# An antibody Fv against the UPF0235 protein COX92_01455

The target, the bacterial UPF0235 protein COX92_01455 or one domain of it: MKIFVRVKPKAKEEKVEKIDDINFNVQVRALPEKGKANRAVIRALADYFNIGQSNIQIVSGSKSKLKIIEITKR

The starting antibody Fv: VH: QVKLVESGGGVVQPGRSLRLSCEASGFTISDSTIHWVRQAPGKGLEWVAVIVWDGGLEYYADSVKGRFTISRDNSKNTVFMQMDSLRAEDTAVYYCHRRRLSSGGYDDYWGQGTLVTVSS VL: DIQMTQSPSTLSASVGDRVTITCRASQSIDNELAWYQQKAGKAPKLLIYKASSLHSGVPSRFSGSGSETDFTLTISSLQPDDVATYYCQQYDDLPFTFGQGTKVEIK

The site combined a stretch of β-sheet with a loop. The target's strands presented Phe4, Leu66 and Ile68 alongside Lys2, Arg6 and Asn23, while the loop carried Asp20, Asp21 and Ile22. In the starting model, CDR-H2 lay against the strands, CDR-H1 and CDR-H3 met the loop, and CDR-L3 reached both, as well as target Lys73.

All structures and binding outcomes here came from computation, and none was measured. Binder residues are marked VH or VL, unmarked residues belong to the target, and numbering is sequential along each chain. Each design was made from and compared with the template, the best design up to that point, initially the starting Fv.

## The strand surface and the target's N-terminus

Design 1 combined VH p.Trp53Ser, VH p.Tyr59Arg and VL p.Asp93Ser, and scored below the template. VH Trp53 had covered Phe4, Val5, Arg6, Asn23 and Leu66, while VH Tyr59 had rested against Lys2 and VL Asp93 had formed a salt bridge with it. No reliable pose emerged for the variant. Lost aromatic surface and a more positive environment around Lys2 were both plausible costs, but could not be separated.

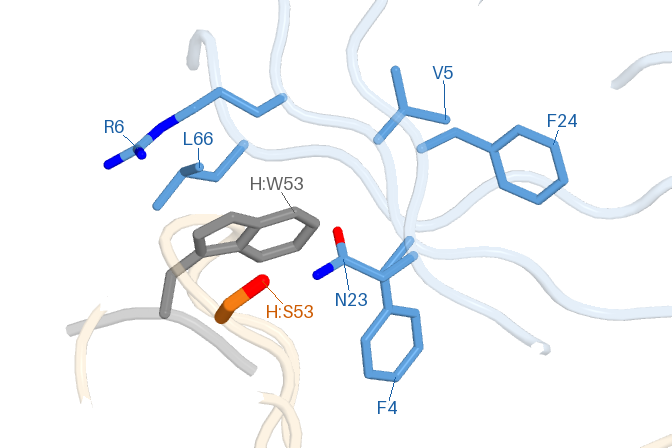
VH p.Trp53Ser laid onto the template's pose near Phe4, Arg6, Asn23 and Leu66, with the old side chain gray, the new one orange and target residues blue. Only one of the repeated predictions is pictured each time, with dashes for its possible hydrogen bonds; the description keeps to bonds found in a majority of the models.

With VH p.Asp31Gln, VL p.Asp93Val and VL p.Phe96Met, design 2 scored far below the template. VH Asp31 had only grazed Asn23, but VL Asp93 had engaged both the charge and the backbone of Lys2, and VL Phe96 had lain against Asp21 and Ile22. The new arrangement was uncertain. Valine's lack of polar groups and methionine's flexibility in place of a rigid ring may each have mattered.

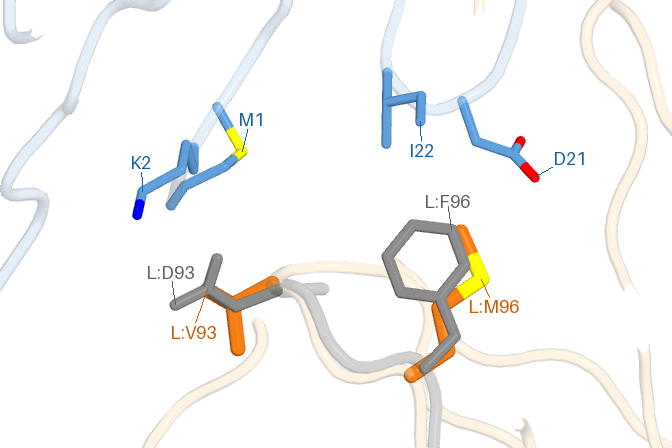
VL p.Asp93Val and VL p.Phe96Met with target Met1, Lys2, Asp21 and Ile22.

## The acidic loop and its neighbors

Design 3 carried one replacement, VH p.Thr33Ile, and scored below the template. The threonine had hydrogen-bonded to Asp20 and Asn23 while touching Ile22. Although the variant could not be placed with confidence, isoleucine's extra bulk and missing hydroxyl suggested that this position suited a small hydrogen-bonding residue.

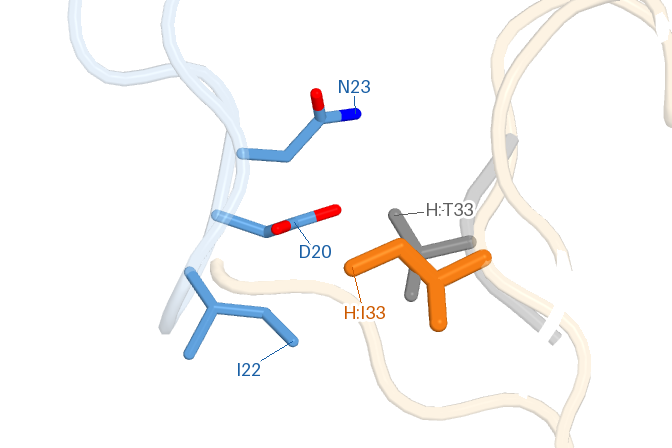
VH p.Thr33Ile beside target Asp20, Ile22 and Asn23.

VH p.Tyr59Glu and VL p.Tyr91Asp together put design 4 far below the template. The tyrosines had packed against Lys2 and Asp21, respectively, and no dependable model showed what replaced those contacts. Glutamate could in principle have paired with Lys2, but aspartate near Asp21 risked repulsion, and both rings were gone.

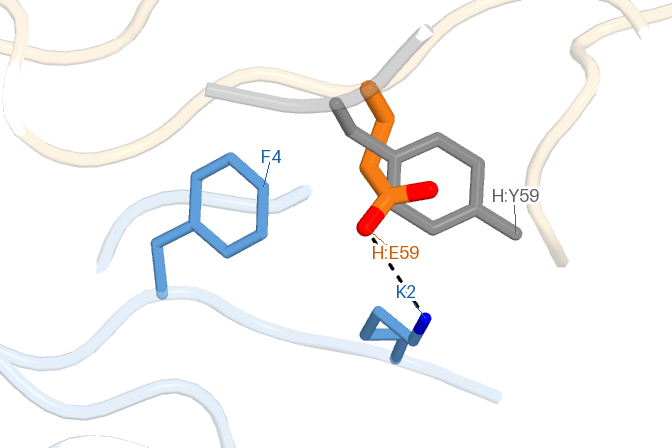
VH p.Tyr59Glu near target Lys2 and Phe4.

Design 5, bearing VH p.Trp53Lys and VH p.Arg99Gly, scored below the template. It gave up the tryptophan's broad contact with the strands and the salt bridge from VH Arg99 to Asp21. Its pose was unresolved, so either loss, or a new positive charge near Arg6, could have been responsible.

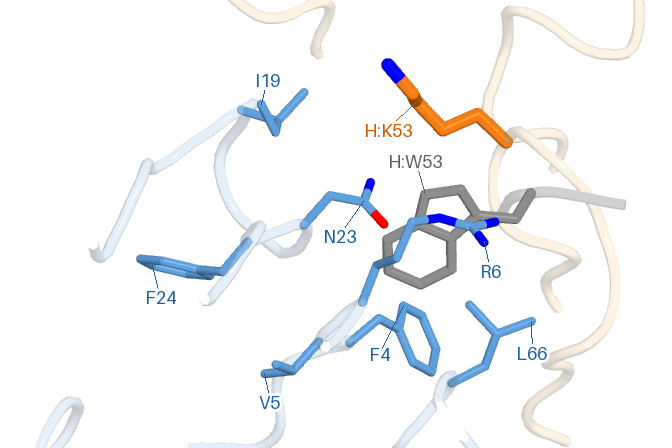
VH p.Trp53Lys with target Phe4, Arg6, Ile19, Asn23 and Leu66.

Design 6 paired VH p.Arg99Gln with VL p.Tyr91Trp and scored far below the template. Both original residues had contacted Asp21. Neutral glutamine could not preserve the salt bridge, and tryptophan may have crowded the loop, though there was no trustworthy pose against which to check this.

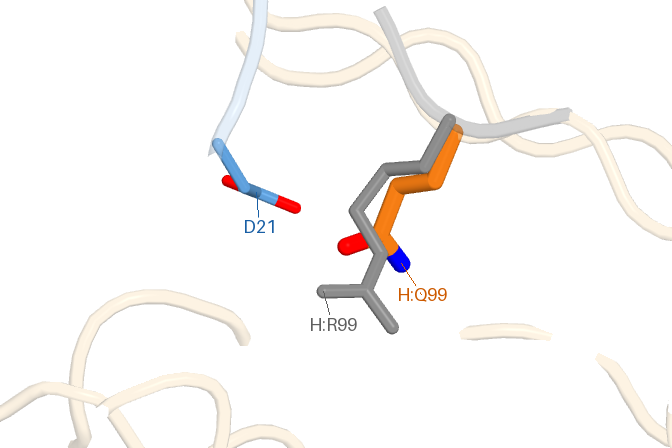
VH p.Arg99Gln laid onto the template's pose beside target Asp21.

VL p.Tyr91His, alone in design 7, scored about level with the template, which was retained. Histidine packed against Asp21 as tyrosine had, and VL Glu32 now lay near that like-charged residue. A smaller ring apparently sufficed, with no need for the tyrosine hydroxyl.

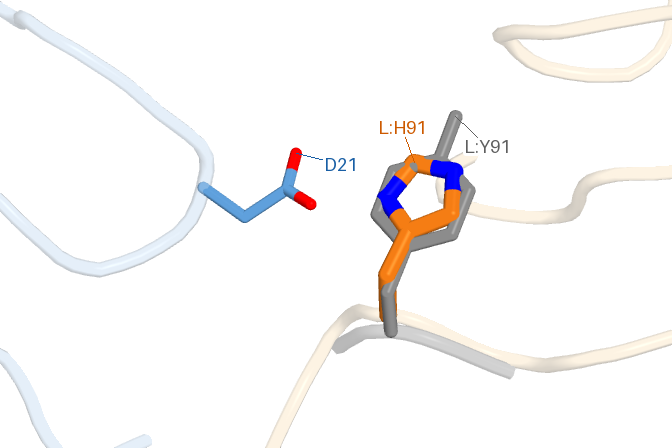
VL p.Tyr91His beside target Asp21.

## CDR-H2 and CDR-L3 around Phe4 and Ile22

Design 8 introduced VH p.Val52His, VH p.Trp53Ala and VL p.Asp92Glu, scored about the same as the template, and was not adopted. VH Ala53 made no lasting contact, whereas VH His52 stayed against Phe4 and hydrogen-bonded to Asn23, which valine had only packed against. VL Glu92 kept the Lys73 salt bridge and reached Met1. Elsewhere, VH Arg100 met Asp20, VH Thr33 lost its bond to that residue, and both VH Thr33 and VH Val50 left Ile22. The gains may have offset the losses; in this combination, at least, the tryptophan was dispensable.

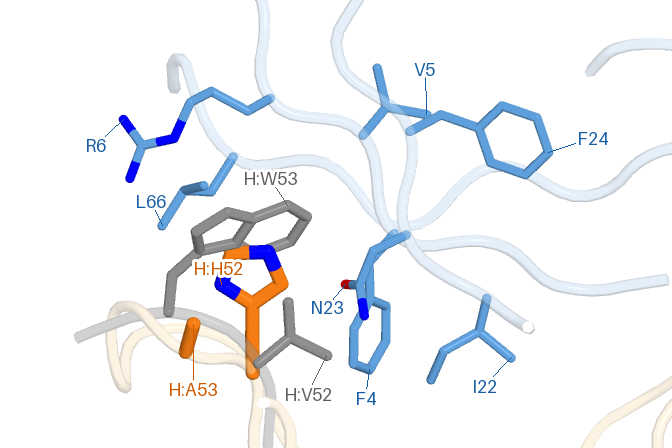
VH p.Val52His and VH p.Trp53Ala among target Phe4, Arg6, Ile22, Asn23 and Leu66.

In design 9, VL p.Asp92Ser and VL p.Phe96Tyr left the score essentially unchanged, and the template stood. VL Ser92 lost the salt bridge to Lys73 and merely brushed Met1. VL Tyr96 kept the contact with Ile22 but not with Asp21. The Lys73 ion pair thus seemed nonessential, unless the tyrosine had compensated for it.

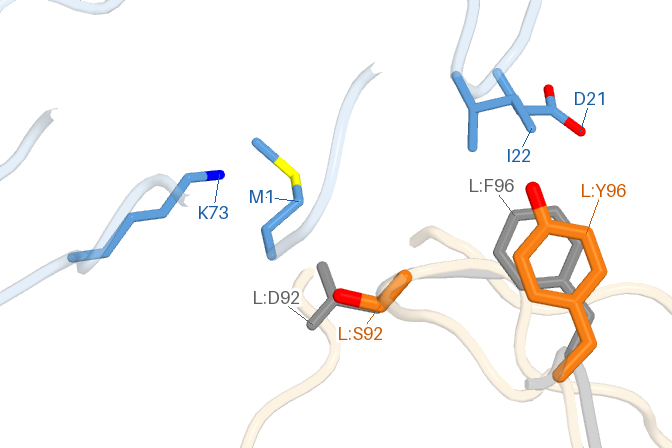
VL p.Phe96Tyr and VL p.Asp92Ser with target Met1, Asp21, Ile22 and Lys73.

Design 10 carried VH p.Val52Glu, VL p.Tyr91Glu and VL p.Leu94His, and scored far below the template. VH Val52 and VL Leu94 had both packed against Phe4, and VL Tyr91 against Asp21. The prediction settled on no clear pose. As in design 4, an acid at VL 91 may have repelled Asp21, while burying a charge beside Phe4 could have added a desolvation cost.

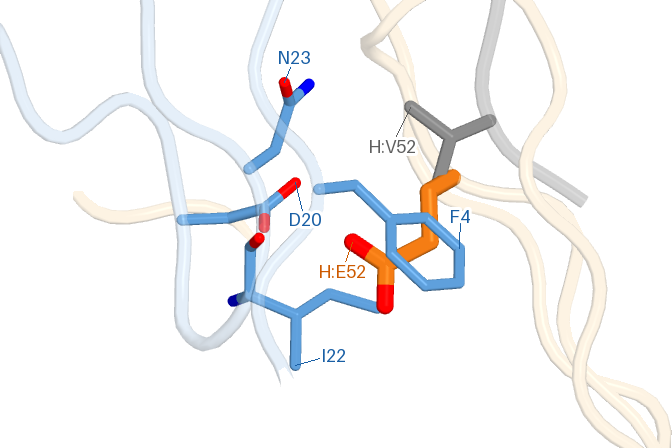
VH p.Val52Glu laid onto the template's pose near target Phe4, Asp20, Ile22 and Asn23.

Design 11 combined VH p.Leu57Tyr with VL p.Leu94Ile and scored above the template, taking its place. VH Tyr57 kept leucine's contacts with Phe4, Leu66 and Ile68, dropped Lys67, and added a hydrogen bond to the Leu66 backbone. VL Ile94 reached Lys2 and Ile22 as well as Phe4. VH Val52 lost touch with Asn23, and the salt bridge from VL Asp93 to Lys2 disappeared. Tyrosine's ability to cover nonpolar side chains while bonding to backbone plausibly helped, as did isoleucine's wider packing, but neither replacement was tested alone.

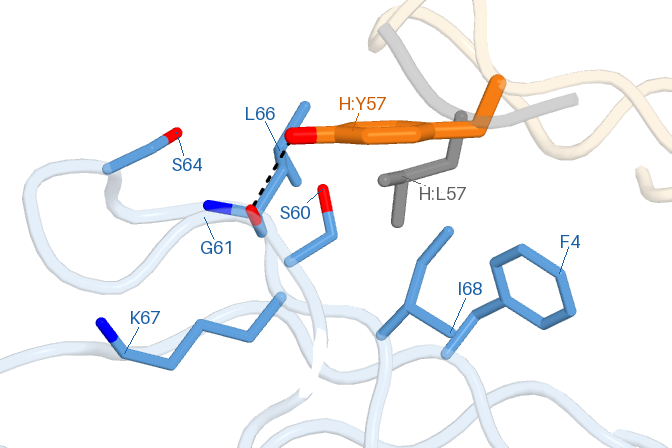
VH p.Leu57Tyr with target Phe4, Ser64, Leu66, Lys67 and Ile68.

VH p.Thr33Phe and VL p.Phe96Ser sent design 12 far below the new template. VH Thr33 had bonded to Asp20 and touched Ile22, and VL Phe96 had packed against the same loop. The variant's placement remained doubtful. The result agreed with design 3 in disfavoring nonpolar bulk at VH 33, although a gap left by serine could equally have contributed.

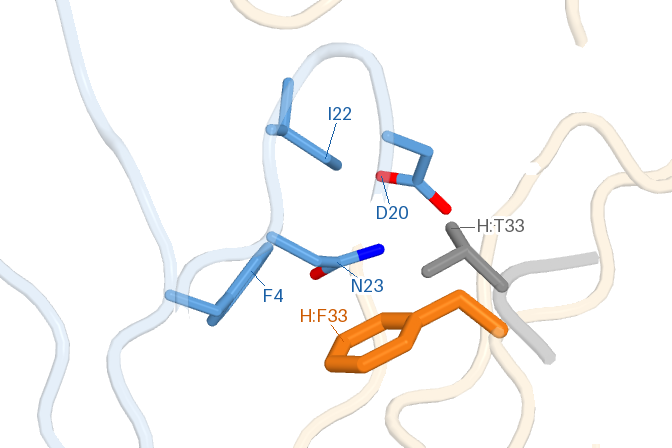
VH p.Thr33Phe near target Phe4, Asp20, Ile22 and Asn23.

Design 13, with VH p.Val52Ser and VH p.Trp53Tyr, scored below the template. Valine had packed against Phe4, which serine only skimmed. VH Tyr53 still touched Arg6 and Asn23 but lacked the Leu66 contact and Asn23 hydrogen bond that tryptophan had made in this template. VH Thr33 gained a bond to Asn23, while VH Leu101 lost its packing against Ile19 and VL Ile94 left Ile22. Thinner nonpolar packing overall was the likely cost.

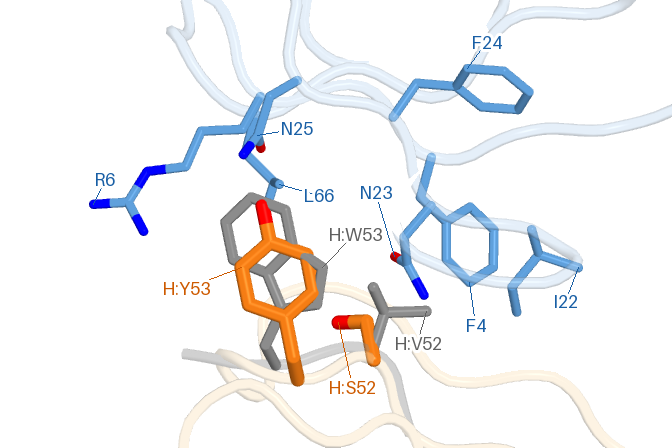
VH p.Trp53Tyr and VH p.Val52Ser with target Phe4, Arg6, Ile22, Asn23 and Leu66.

The single replacement VH p.Asp54Gln lifted design 14 above the template and was carried forward. Neither residue made a persistent contact with the target. Nearby, VH Val52 gained packing against Ile22 and Asn23, and VH Trp53 lost its hydrogen bond to Asn23. Direct contacts did not explain the gain, which may have reflected a change in CDR-H2 shape or charge.

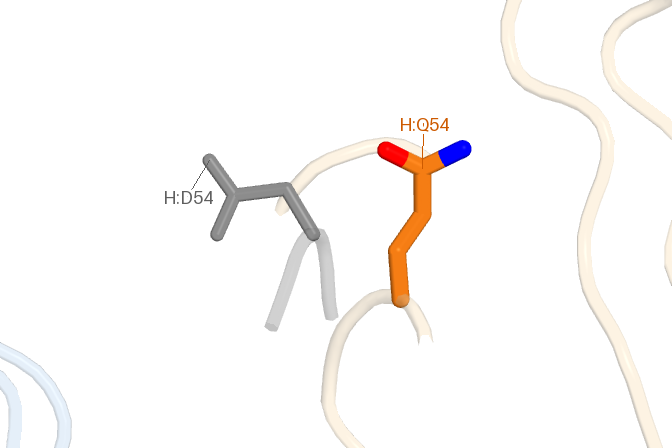
VH p.Asp54Gln, with the old binder laid onto the new pose and no target residue close enough to be drawn.

## The surface around Leu66 and Arg6

Design 15 brought together VH p.Tyr57Ile, VL p.Asp92Val and VL p.Asp93Ser, and scored far below the template. VH Ile57 touched only Phe4, giving up Leu66, Ile68 and the backbone bond. VL Val92 could not pair with Lys73, and VL Ser93 no longer held Met1 or the Lys2 backbone. New contacts appeared elsewhere, including VH Tyr59 against Phe4, but packing around Ile22 and Asn23 thinned. With losses on both chains, no single cause could be assigned.

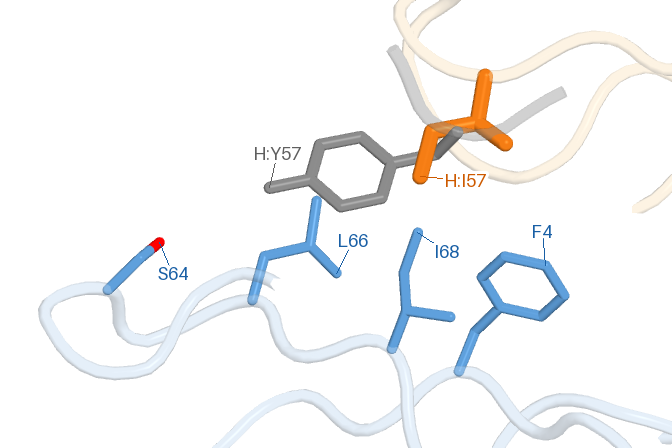
VH p.Tyr57Ile beside target Phe4, Ser64, Leu66 and Ile68.

Design 16 changed one residue, VH p.Tyr57Gly, and scored far below the template. Glycine kept none of the tyrosine's contacts. VH Thr33 and VH Val50 also left Ile22, and new hydrogen bonds from VH Thr33 and VH Trp53 to Asn23 evidently did not compensate. This isolated VH 57 as important to predicted binding, probably through its cover of the nonpolar patch, although glycine may also have loosened the CDR.

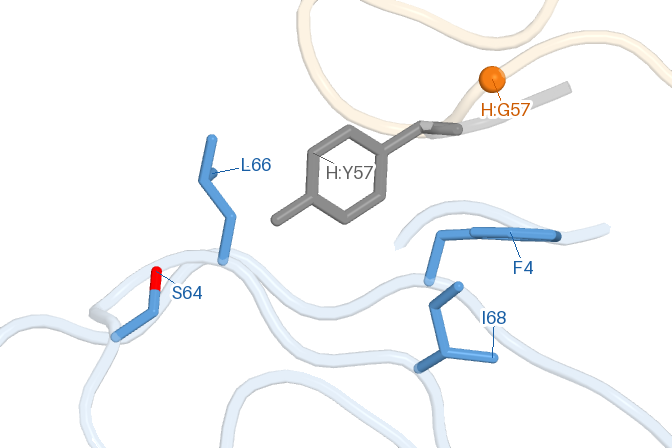
VH p.Tyr57Gly beside target Phe4, Ser64, Leu66 and Ile68.

With VH p.Asp31Tyr, VH p.Trp53Tyr and VL p.Tyr91Leu, design 17 scored above the template and succeeded it. VH Tyr31 lay against Arg6, whereas aspartate had scarcely reached Asn23. VH Tyr53 retained tryptophan's packing against Phe4, Val5, Asn23 and Leu66, and hydrogen-bonded to Asn23 and the Arg6 backbone. VL Leu91 preserved the contact with Asp21. Elsewhere, VH Thr33 gained packing against Asp20, VL Glu32 came near the like charge of Asp21, and VL Ile94 left Phe4. VH Tyr53 engaged the strands more fully than in design 13, perhaps because VH Val52 remained beside it, but the gain belonged to the three replacements jointly.

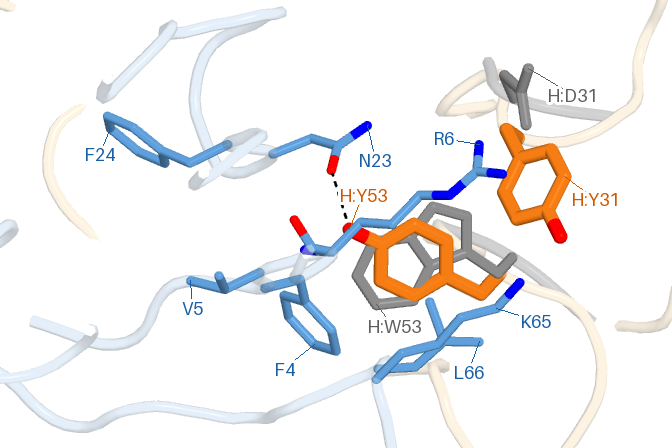
VH p.Trp53Tyr and VH p.Asp31Tyr with target Phe4, Val5, Arg6, Asn23 and Leu66.

## The interface as a whole

Design 17 was the best overall, scoring far above the starting Fv with a confidently predicted interface. It carried VH p.Asp31Tyr, VH p.Trp53Tyr, VH p.Asp54Gln, VH p.Leu57Tyr, VL p.Tyr91Leu and VL p.Leu94Ile.

Its sequence: VH: QVKLVESGGGVVQPGRSLRLSCEASGFTISYSTIHWVRQAPGKGLEWVAVIVYQGGYEYYADSVKGRFTISRDNSKNTVFMQMDSLRAEDTAVYYCHRRRLSSGGYDDYWGQGTLVTVSS VL: DIQMTQSPSTLSASVGDRVTITCRASQSIDNELAWYQQKAGKAPKLLIYKASSLHSGVPSRFSGSGSETDFTLTISSLQPDDVATYYCQQLDDIPFTFGQGTKVEIK

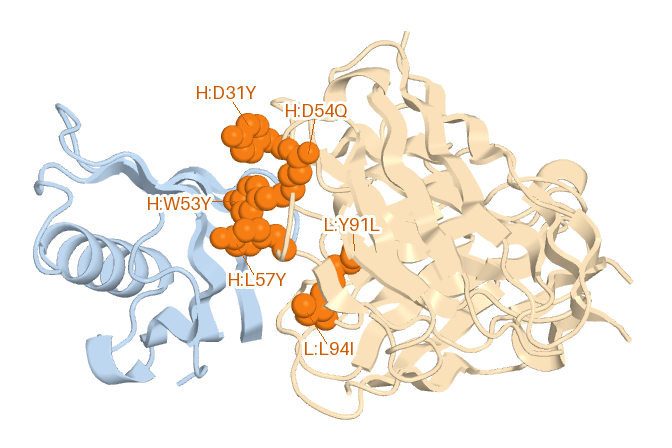
The whole final complex, with the target pale blue, the binder pale orange and side chains that differ from the start as orange spheres.

On the strands, the predictions favored side chains that could both pack and hydrogen-bond. The clearest case was VH Tyr57, covering Phe4, Leu66 and Ile68 while bonding to backbone. VH Tyr53 played a similar role alongside VH Val52 and VH Tyr31, though its value seemed to depend on its neighbors. Just off the interface, glutamine was preferred to aspartate at VH 54.

At the acidic loop, the favored arrangement kept the small hydroxyl-bearing VH Thr33 at Asp20, the positive VH Arg99 at Asp21, and uncharged packing from VL Leu91, VL Ile94 and VL Phe96. VH Leu101 and VH Tyr106 also held this region but were never varied. VL Asp93 bonded to the Lys2 backbone, whereas salt bridges to Lys2 and Lys73 appeared expendable.

The predictions argued most directly against nonpolar bulk at VH 33 and against stripping the side chain from VH 57. On the weaker evidence of combined replacements, they also disfavored an acid or tryptophan at VL 91, glutamate or serine at VH 52, a nonaromatic residue at VL 96, and the loss of VH Arg99 or VL Asp93.